Researcher: The target is the bacterial alkaline phosphatase synthesis transcriptional regulatory protein PhoP.

Target sequence: MVTVLVAARDAATREAVAAALYARRHEAVLAADLESARRSLHSLRAEALVLSTDLGLRGVRELALLVAGQEPAVPVLFLATLDERWTAGALPRRPGLDEVLVRPCAGHEVAQAVARLLQRAEGDFVQIGPAHLHRPSRELRGVGGVVALTATEAHLLEYLARRRGRVVPVAELLEQVWGFPAGEGPAGTVRAHMRNLRIKLRQASAGEVHVRTLHRHGYLLE

Starting minibinder: GELEALLEDAKIQYRAALRRYNRIDAQRDDDDDDDDDDEANRELQRLLQFLQILAKDIREVQAALS

Predicted complex (target, then binder):
């Protein structure tokens, strides 16, 4: 069960989407305007946002950018016009995390798209700056090419990516990536794997993605 | 009982293996991107695998005791 915030001006849209979400055992919180949507985002933790451009394109863009700054990342499903979908830069869509449907949409279509977003956020792709990790194949793909990762390297990268911008201590990595007892793990294995991962990140991202070592504190994916 | 004794023995082996891992790792040149210390690297790999097995065993015995 997850909570989905549904922000749309059209009441029939909100009602149809809510009914479809309830049928999938999710909670829906409805907002008829951008101010209500902002208040709901402040007061509760939505796990996905359905955001219709019938609320006004400029305000929708601003709200989407606000959500993009949040951790954990909240996937956004935009309900947009055909022109908005195909105009470059019209929507701040994050590849691999967000999705766009052309309105009008049936409630079941929206609920199905939300299910895809939630699965994708957990599932097949992890976005890493201009590169992405395809989890089933353990391939890191970017403008610099495709680089295969070992199972441990992929797990390590995904763990850092979900915590991007935060320093992750070595003890946490030993426990969460390698499964060692808290405070009792072979720290050298983290250094060895990080060295290898840096090489592969640099290659696939053409030097655009970096892991920083913060002496005595841990590691940071920028 | 028997599970508590097995757990304690596994923890002793784990700590001994971890001490050995850390000693060998500290004796290597950390700045070397080349595998000049191939025998040390192979031993660290064996120890890492052993530590992972022991960590799993310890978790399983601890779960059985709860």
């Amino acid at each position: 069960m997850v909570t989905v915030l549904v922000a749309a001006r059209d009441a029939a849209t909100r009602e149809a989407v809510a009914a479809a979400l309830y049928a999938r055992r999710h909670e829906a919180v409805l907002a008829a305007d951008l101010e209500s949507a902002r208040r709901s985002l402040h007061s509760l933790r939505a796990e996905a946002l359905v955001l219709s451009t019938d609320l006004g394109l400029r305000g929708v863009r601003e709200l989407a950018l606000l959500v993009a700054g949040q951790e954990p990342a909240v996937p956004v499903l935009f309900l947009a016009t055909l022109d908005e979908r195909w105009t470059a830069g019209a929507l701040p869509r994050r590849p691999g995390l967000d999705e766009v449907l052309v309105r009008p949409c049936a409630g079941h279509e929206v609920a199905q798209a939300v299910a895809r977003l939630l699965q994708r956020a957990e599932g097949d792709f992890v976005q890493i700056g201009p590169a992405h990790l395809h989890r089933p194949s353990r391939e890191l793909r970017g403008v610099g090419g495709v680089v295969a990762l070992t199972a441990t390297e992929a797990h390590l990268l995904e763990y850092l990516a979900r915590r991007r911008g935060r320093v992750v201590p070595v003890a946490e990595l030993l426990e969460q990536v390698w499964g060692f007892p808290a405070g009792e793990g072979p720290a050298g294995t983290v250094r060895a794997h990080m060295r290898n991962l840096r090489i592969k990140l640099r290659q696939a991202s053409a030097g655009e993605v970096h892991v920083r070592t913060l002496h005595r504190h841990g590691y940071l994916l920028e | 009982g028997e599970l508590e004794a097995l757990l304690e023995d596994a923890k002793i082996q784990y700590r001994a293996a971890l001490r050995r891992y850390n000693r060998i790792d500290a004796q290597r040149d950390d700045d070397d991107d080349d595998d000049d210390d191939d025998e040390a690297n192979r031993e660290l790999q064996r120890l890492l695998q052993f530590l992972q097995i022991l960590a799993k065993d310890i978790r399983e015995v601890q779960a059985a005791l709860s």

Modeller: Every structure and binding effect here is computed rather than measured.

Researcher: Does the first candidate, with binder mutations L18→N and L51→M, improve on the starting design?

Modeller: No, predicted binding declines. In the binder, L18 on the first helix lies against the target's E184, G185 and P186, while L51 on the second meets target F180 and P186. The candidate cannot be placed reliably, so its new contacts are unknown, and neither mutation can be singled out.

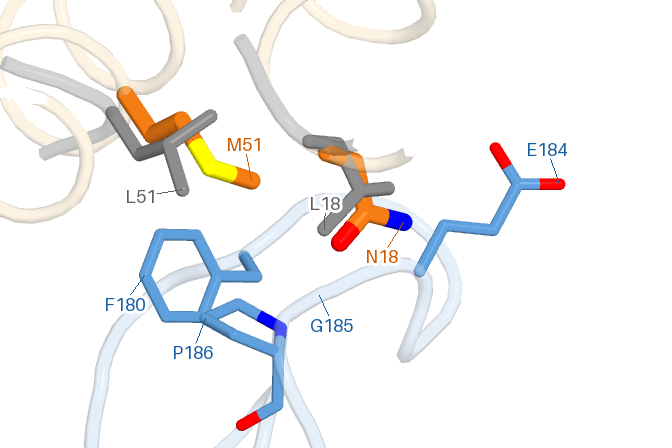
L18→N and L51→M beside target F180, E184, G185 and P186, with old side chains gray, new ones orange and target residues blue. Only one of the repeated predictions is pictured each time, with dashes for its possible hydrogen bonds; the text goes by what most predictions agree on, which may be fewer bonds.

Researcher: Give me a call on D25→T, A55→S and R59→Q: keep, cut or indifferent?

Modeller: Cut; modelled binding worsens. Binder D25 forms a salt bridge with target R191, A55 grazes the loop from G179 to P181, and R59 hydrogen-bonds to the G179 backbone. No dependable binding geometry emerges afterward. Losing the charge pair or arginine's reach could be responsible.

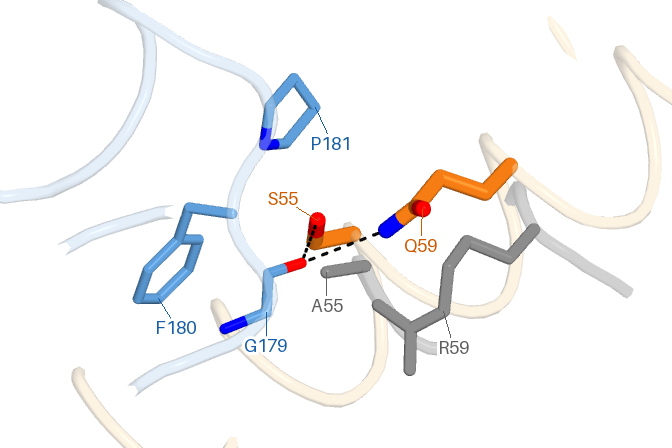
A55→S and R59→Q beside target G179, F180 and P181.

Researcher: Tell me plainly whether Y14→F with I58→Q helps or harms.

Modeller: It helps in the prediction, making this the best design so far. Binder Y14 rests against target F180, P181 and E184 and hydrogen-bonds to the E184 backbone. Phenylalanine gives up that bond and the P181 contact but keeps its ring against F180 and E184. Q58 brushes target P181, where isoleucine made no lasting contact.

Elsewhere, binder D29 gains a salt bridge to target R191, while R15 and L18 lose their hold on target E184. The hydroxyl seems dispensable, though neither mutation can claim the gain alone.

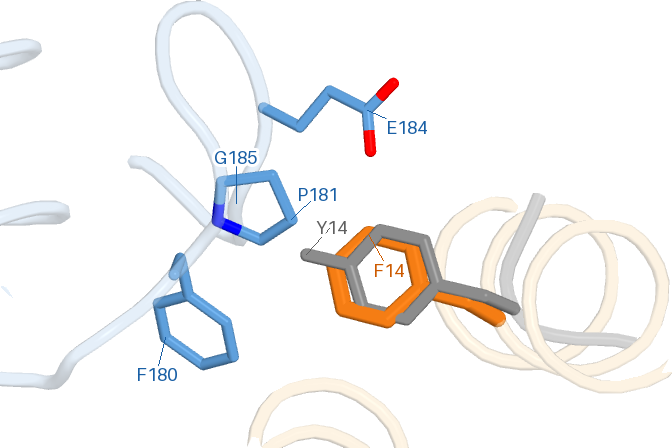
Y14→F beside target F180, P181, E184 and G185.

Researcher: Does D29→M bind better than that design?

Modeller: No, predicted binding is on a par, so D29 stays. Methionine only skims target R191, which suggests that the aspartate's salt bridge contributes little.

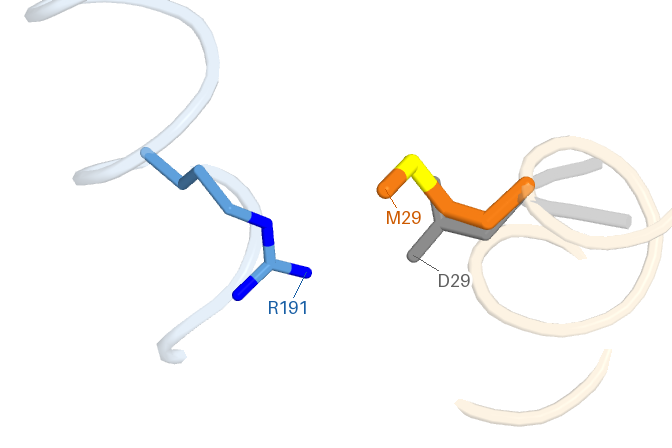
D29→M beside target R191.

Researcher: What is your call on F14→Q, L18→A and Q58→E?

Modeller: Cut; computed binding is far worse. Binder F14 covers target F180 and E184, L18 covers G185 and P186, and Q58 just reaches P181. The model finds no trustworthy placement for the candidate. Removing the ring and shortening leucine plausibly strips too much surface from against the target loop, although the added negative charge could also matter.

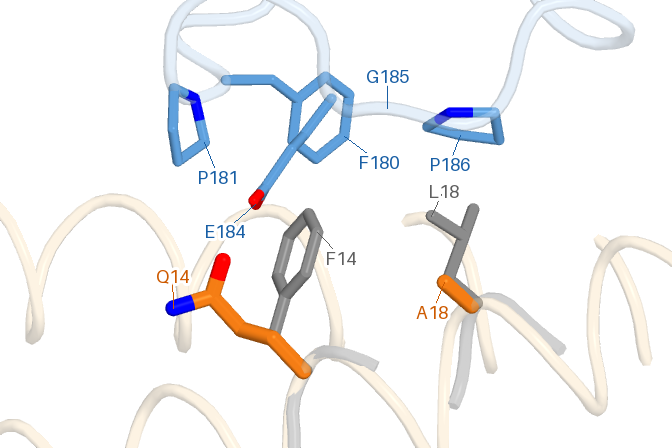
F14→Q and L18→A, overlaid on the earlier design's pose, beside target F180, P181, E184, G185 and P186.

Researcher: Does D29→M with L51→M help or harm?

Modeller: Neither, really, in the prediction, so both are left behind. M29 again trades the salt bridge for a glancing contact with target R191. M51 sits against target F180 and P186 just as leucine does, so either greasy side chain appears to suit that patch.

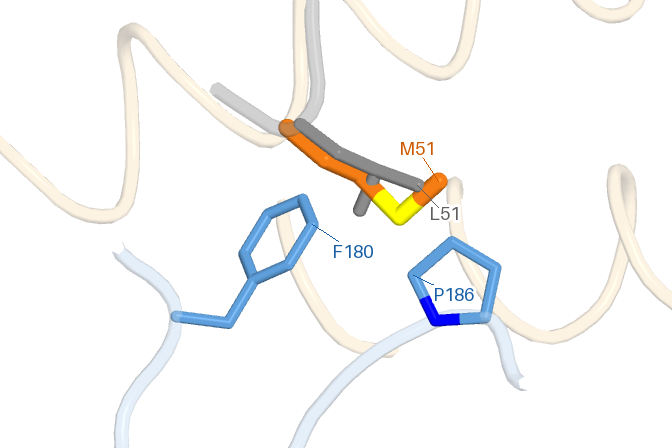
L51→M beside target F180 and P186.

Researcher: Do F14→W and R59→K improve on the best design so far?

Modeller: No, predicted binding declines. Binder F14 leans on target F180 and E184, and R59 bonds to the G179 backbone; where their replacements sit is uncertain. Tryptophan may be too bulky, or lysine may not reproduce arginine's hydrogen bond.

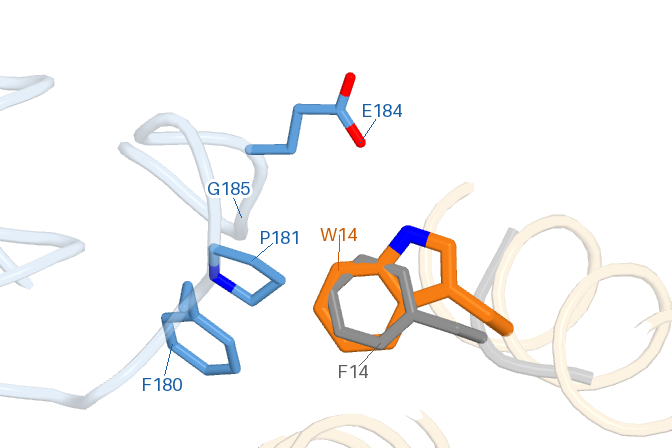
F14→W beside target F180, P181, E184 and G185.

Researcher: Keep, cut or indifferent on L48→V?

Modeller: Keep; modelled binding improves. On the binder's second helix, L48 presses against target F180 and T189. The shorter valine makes only light contact with those residues, W178 and P186, while binder Y21 gains contact with target G188. My inference is that less bulk here lets the tyrosine settle closer to the target helix.

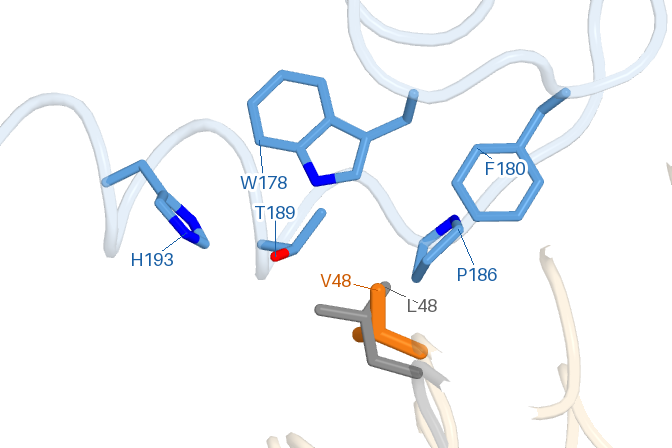
L48→V beside target W178, F180, P186, T189 and H193.

Researcher: Does L18→N on its own help or harm?

Modeller: It helps, by prediction, and is carried forward. Like leucine, asparagine lies against target G185 and P186. Binder F14 now also reaches G185, and Y21 rests on target T189. A small amide may suit the exposed backbone around glycine.

The same mutation was in the first candidate, which fared worse. There it came with M51, in a binder still carrying Y14, I58 and L48, so its effect seems to depend on its surroundings.

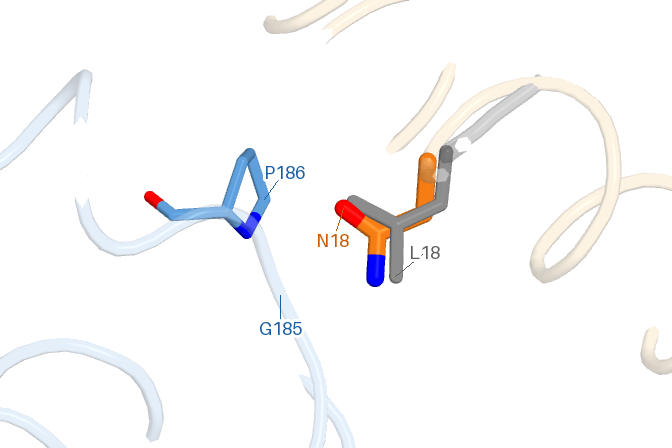
L18→N beside target G185 and P186.

Researcher: Does the version with N22→D, L51→M and D57→I bind better?

Modeller: Yes, predicted binding improves, and all three join the best design so far. Binder residue 22 grazes target P186 before and after, M51 retains leucine's contacts with target F180 and P186, and residue 57 stays clear of the target. The contacts don't explain the gain or reveal which mutation supplies it.

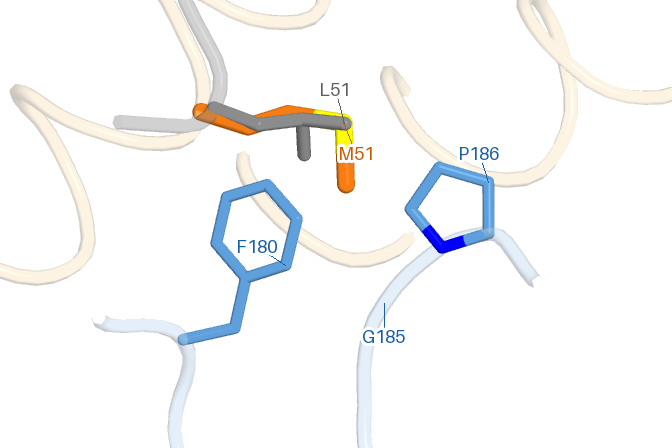
L51→M beside target F180, G185 and P186.

Researcher: Your call on A10→V with Q45→N?

Modeller: Indifferent; computed binding is flat, and neither is adopted. Neither position engages the target before or after. Binder R28 comes near target R195, pairing positive charges, but with no evident net cost.

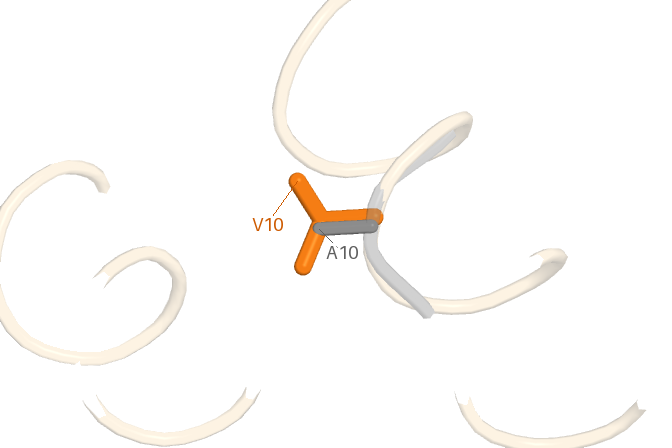
A10→V, with no target residue close enough to draw.

Researcher: Does D29→M help or harm in the present design?

Modeller: Neither, in the model, so aspartate remains. By now binder D29 has no persistent contact with the target, and methionine makes none either.

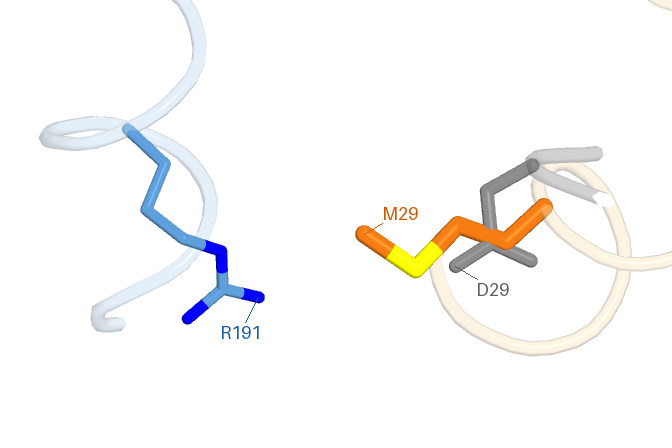
D29→M with target R191.

Researcher: Do Q27→G and I53→L improve binding?

Modeller: No, predicted binding is level, and they are set aside. Both binder positions stay off the interface. Binder Q52 picks up contact with target W178, without a noticeable benefit overall.

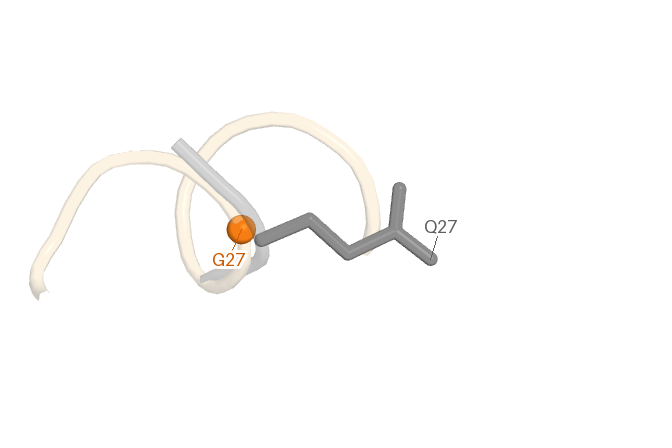
Q27→G, with no target residue close enough to draw.

Researcher: Keep, cut or indifferent on D35→P?

Modeller: Indifferent; modelled binding holds steady, so D35 stays. Neither residue engages the target. Proline often disrupts helices, but this position is near the start of the binder's second helix, where it tends to be tolerated.

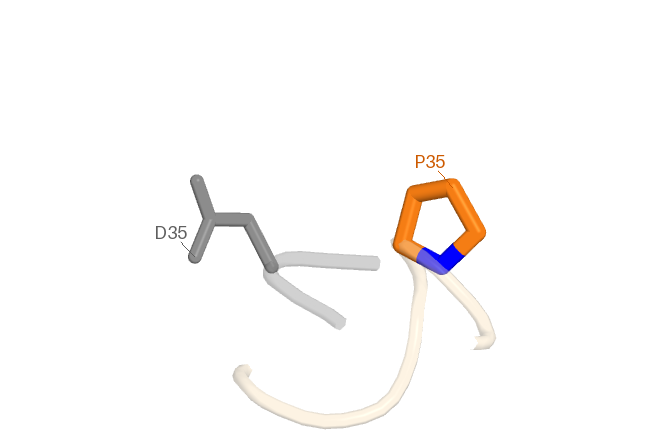
D35→P, with no target residue close enough to draw.

Researcher: Do Q13→K, D31→V and Q45→N help or harm?

Modeller: Neither, by prediction, and none is retained. They lie in the binder's first helix, connecting loop and second helix, respectively, and none holds on to the target in either form. Binder R28 again approaches target R195 without an apparent penalty.

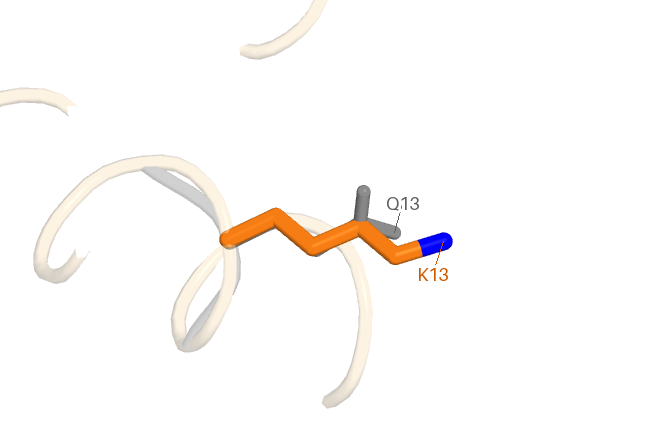
Q13→K, with no target residue close enough to draw.

Researcher: Do D32→P and E43→A improve on the best design so far?

Modeller: No, predicted binding declines, so both are dropped. Binder positions 32, in the loop, and 43, in the second helix, lack stable target contacts before and after, leaving the decline unexplained. A stiffer loop or the loss of negative charge might act indirectly.

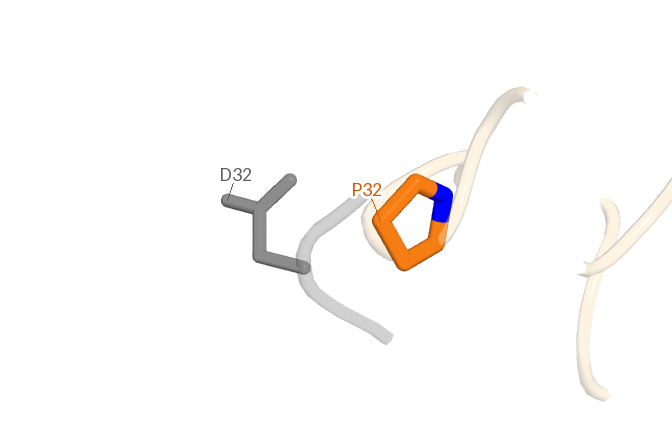
D32→P, with no target residue close enough to draw.

Researcher: Which design comes out best overall?

Modeller: The one carrying Y14→F, L18→N, N22→D, L48→V, L51→M, D57→I and I58→Q. It is predicted to bind far better than the start, with a confidently modelled interface.

Final sequence: GELEALLEDAKIQFRAANRRYDRIDAQRDDDDDDDDDDEANRELQRLVQFMQILAKIQREVQAALS

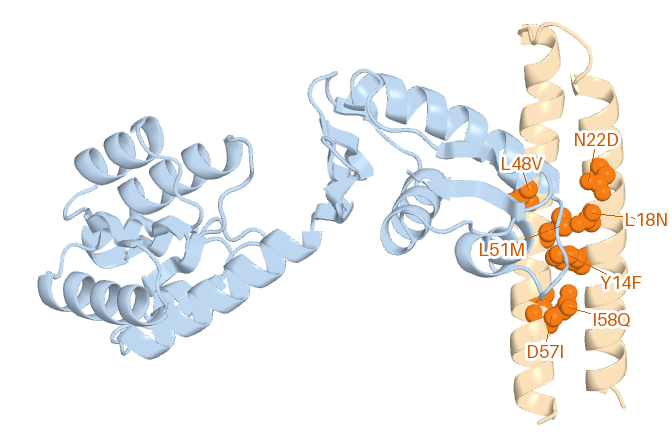
The whole final complex, with the target pale blue, the binder pale orange and side chains that differ from the start as orange spheres.

Researcher: What does this target want from a binder?

Modeller: The predictions favor close cover of the target loop from G179 to P186. On the binder's first helix, that means a phenylalanine-sized ring at 14 against target F180, P181, E184 and G185. In the final setting, asparagine suits 18, hydrogen-bonding to the G185 backbone. Binder Y21 lies across target P186, G188 and T189 and bonds to the T189 backbone. Binder R15 and D25 form salt bridges with target E184 and R191, respectively, though neither is tested alone.

On the second helix, the predictions favor a small hydrophobic residue at 48 and methionine or leucine at 51, against target F180 and P186. Binder Q52 and A55 also meet F180, while Q52 and R59 hydrogen-bond to the backbones of target W178 and G179, respectively.

They argue against glutamine or tryptophan at 14, alanine at 18, replacing D25 or R59, and combining D32→P with E43→A. Those warnings all come from grouped mutations, so individual blame is uncertain. Most mutations away from the interface leave predicted binding about where it was.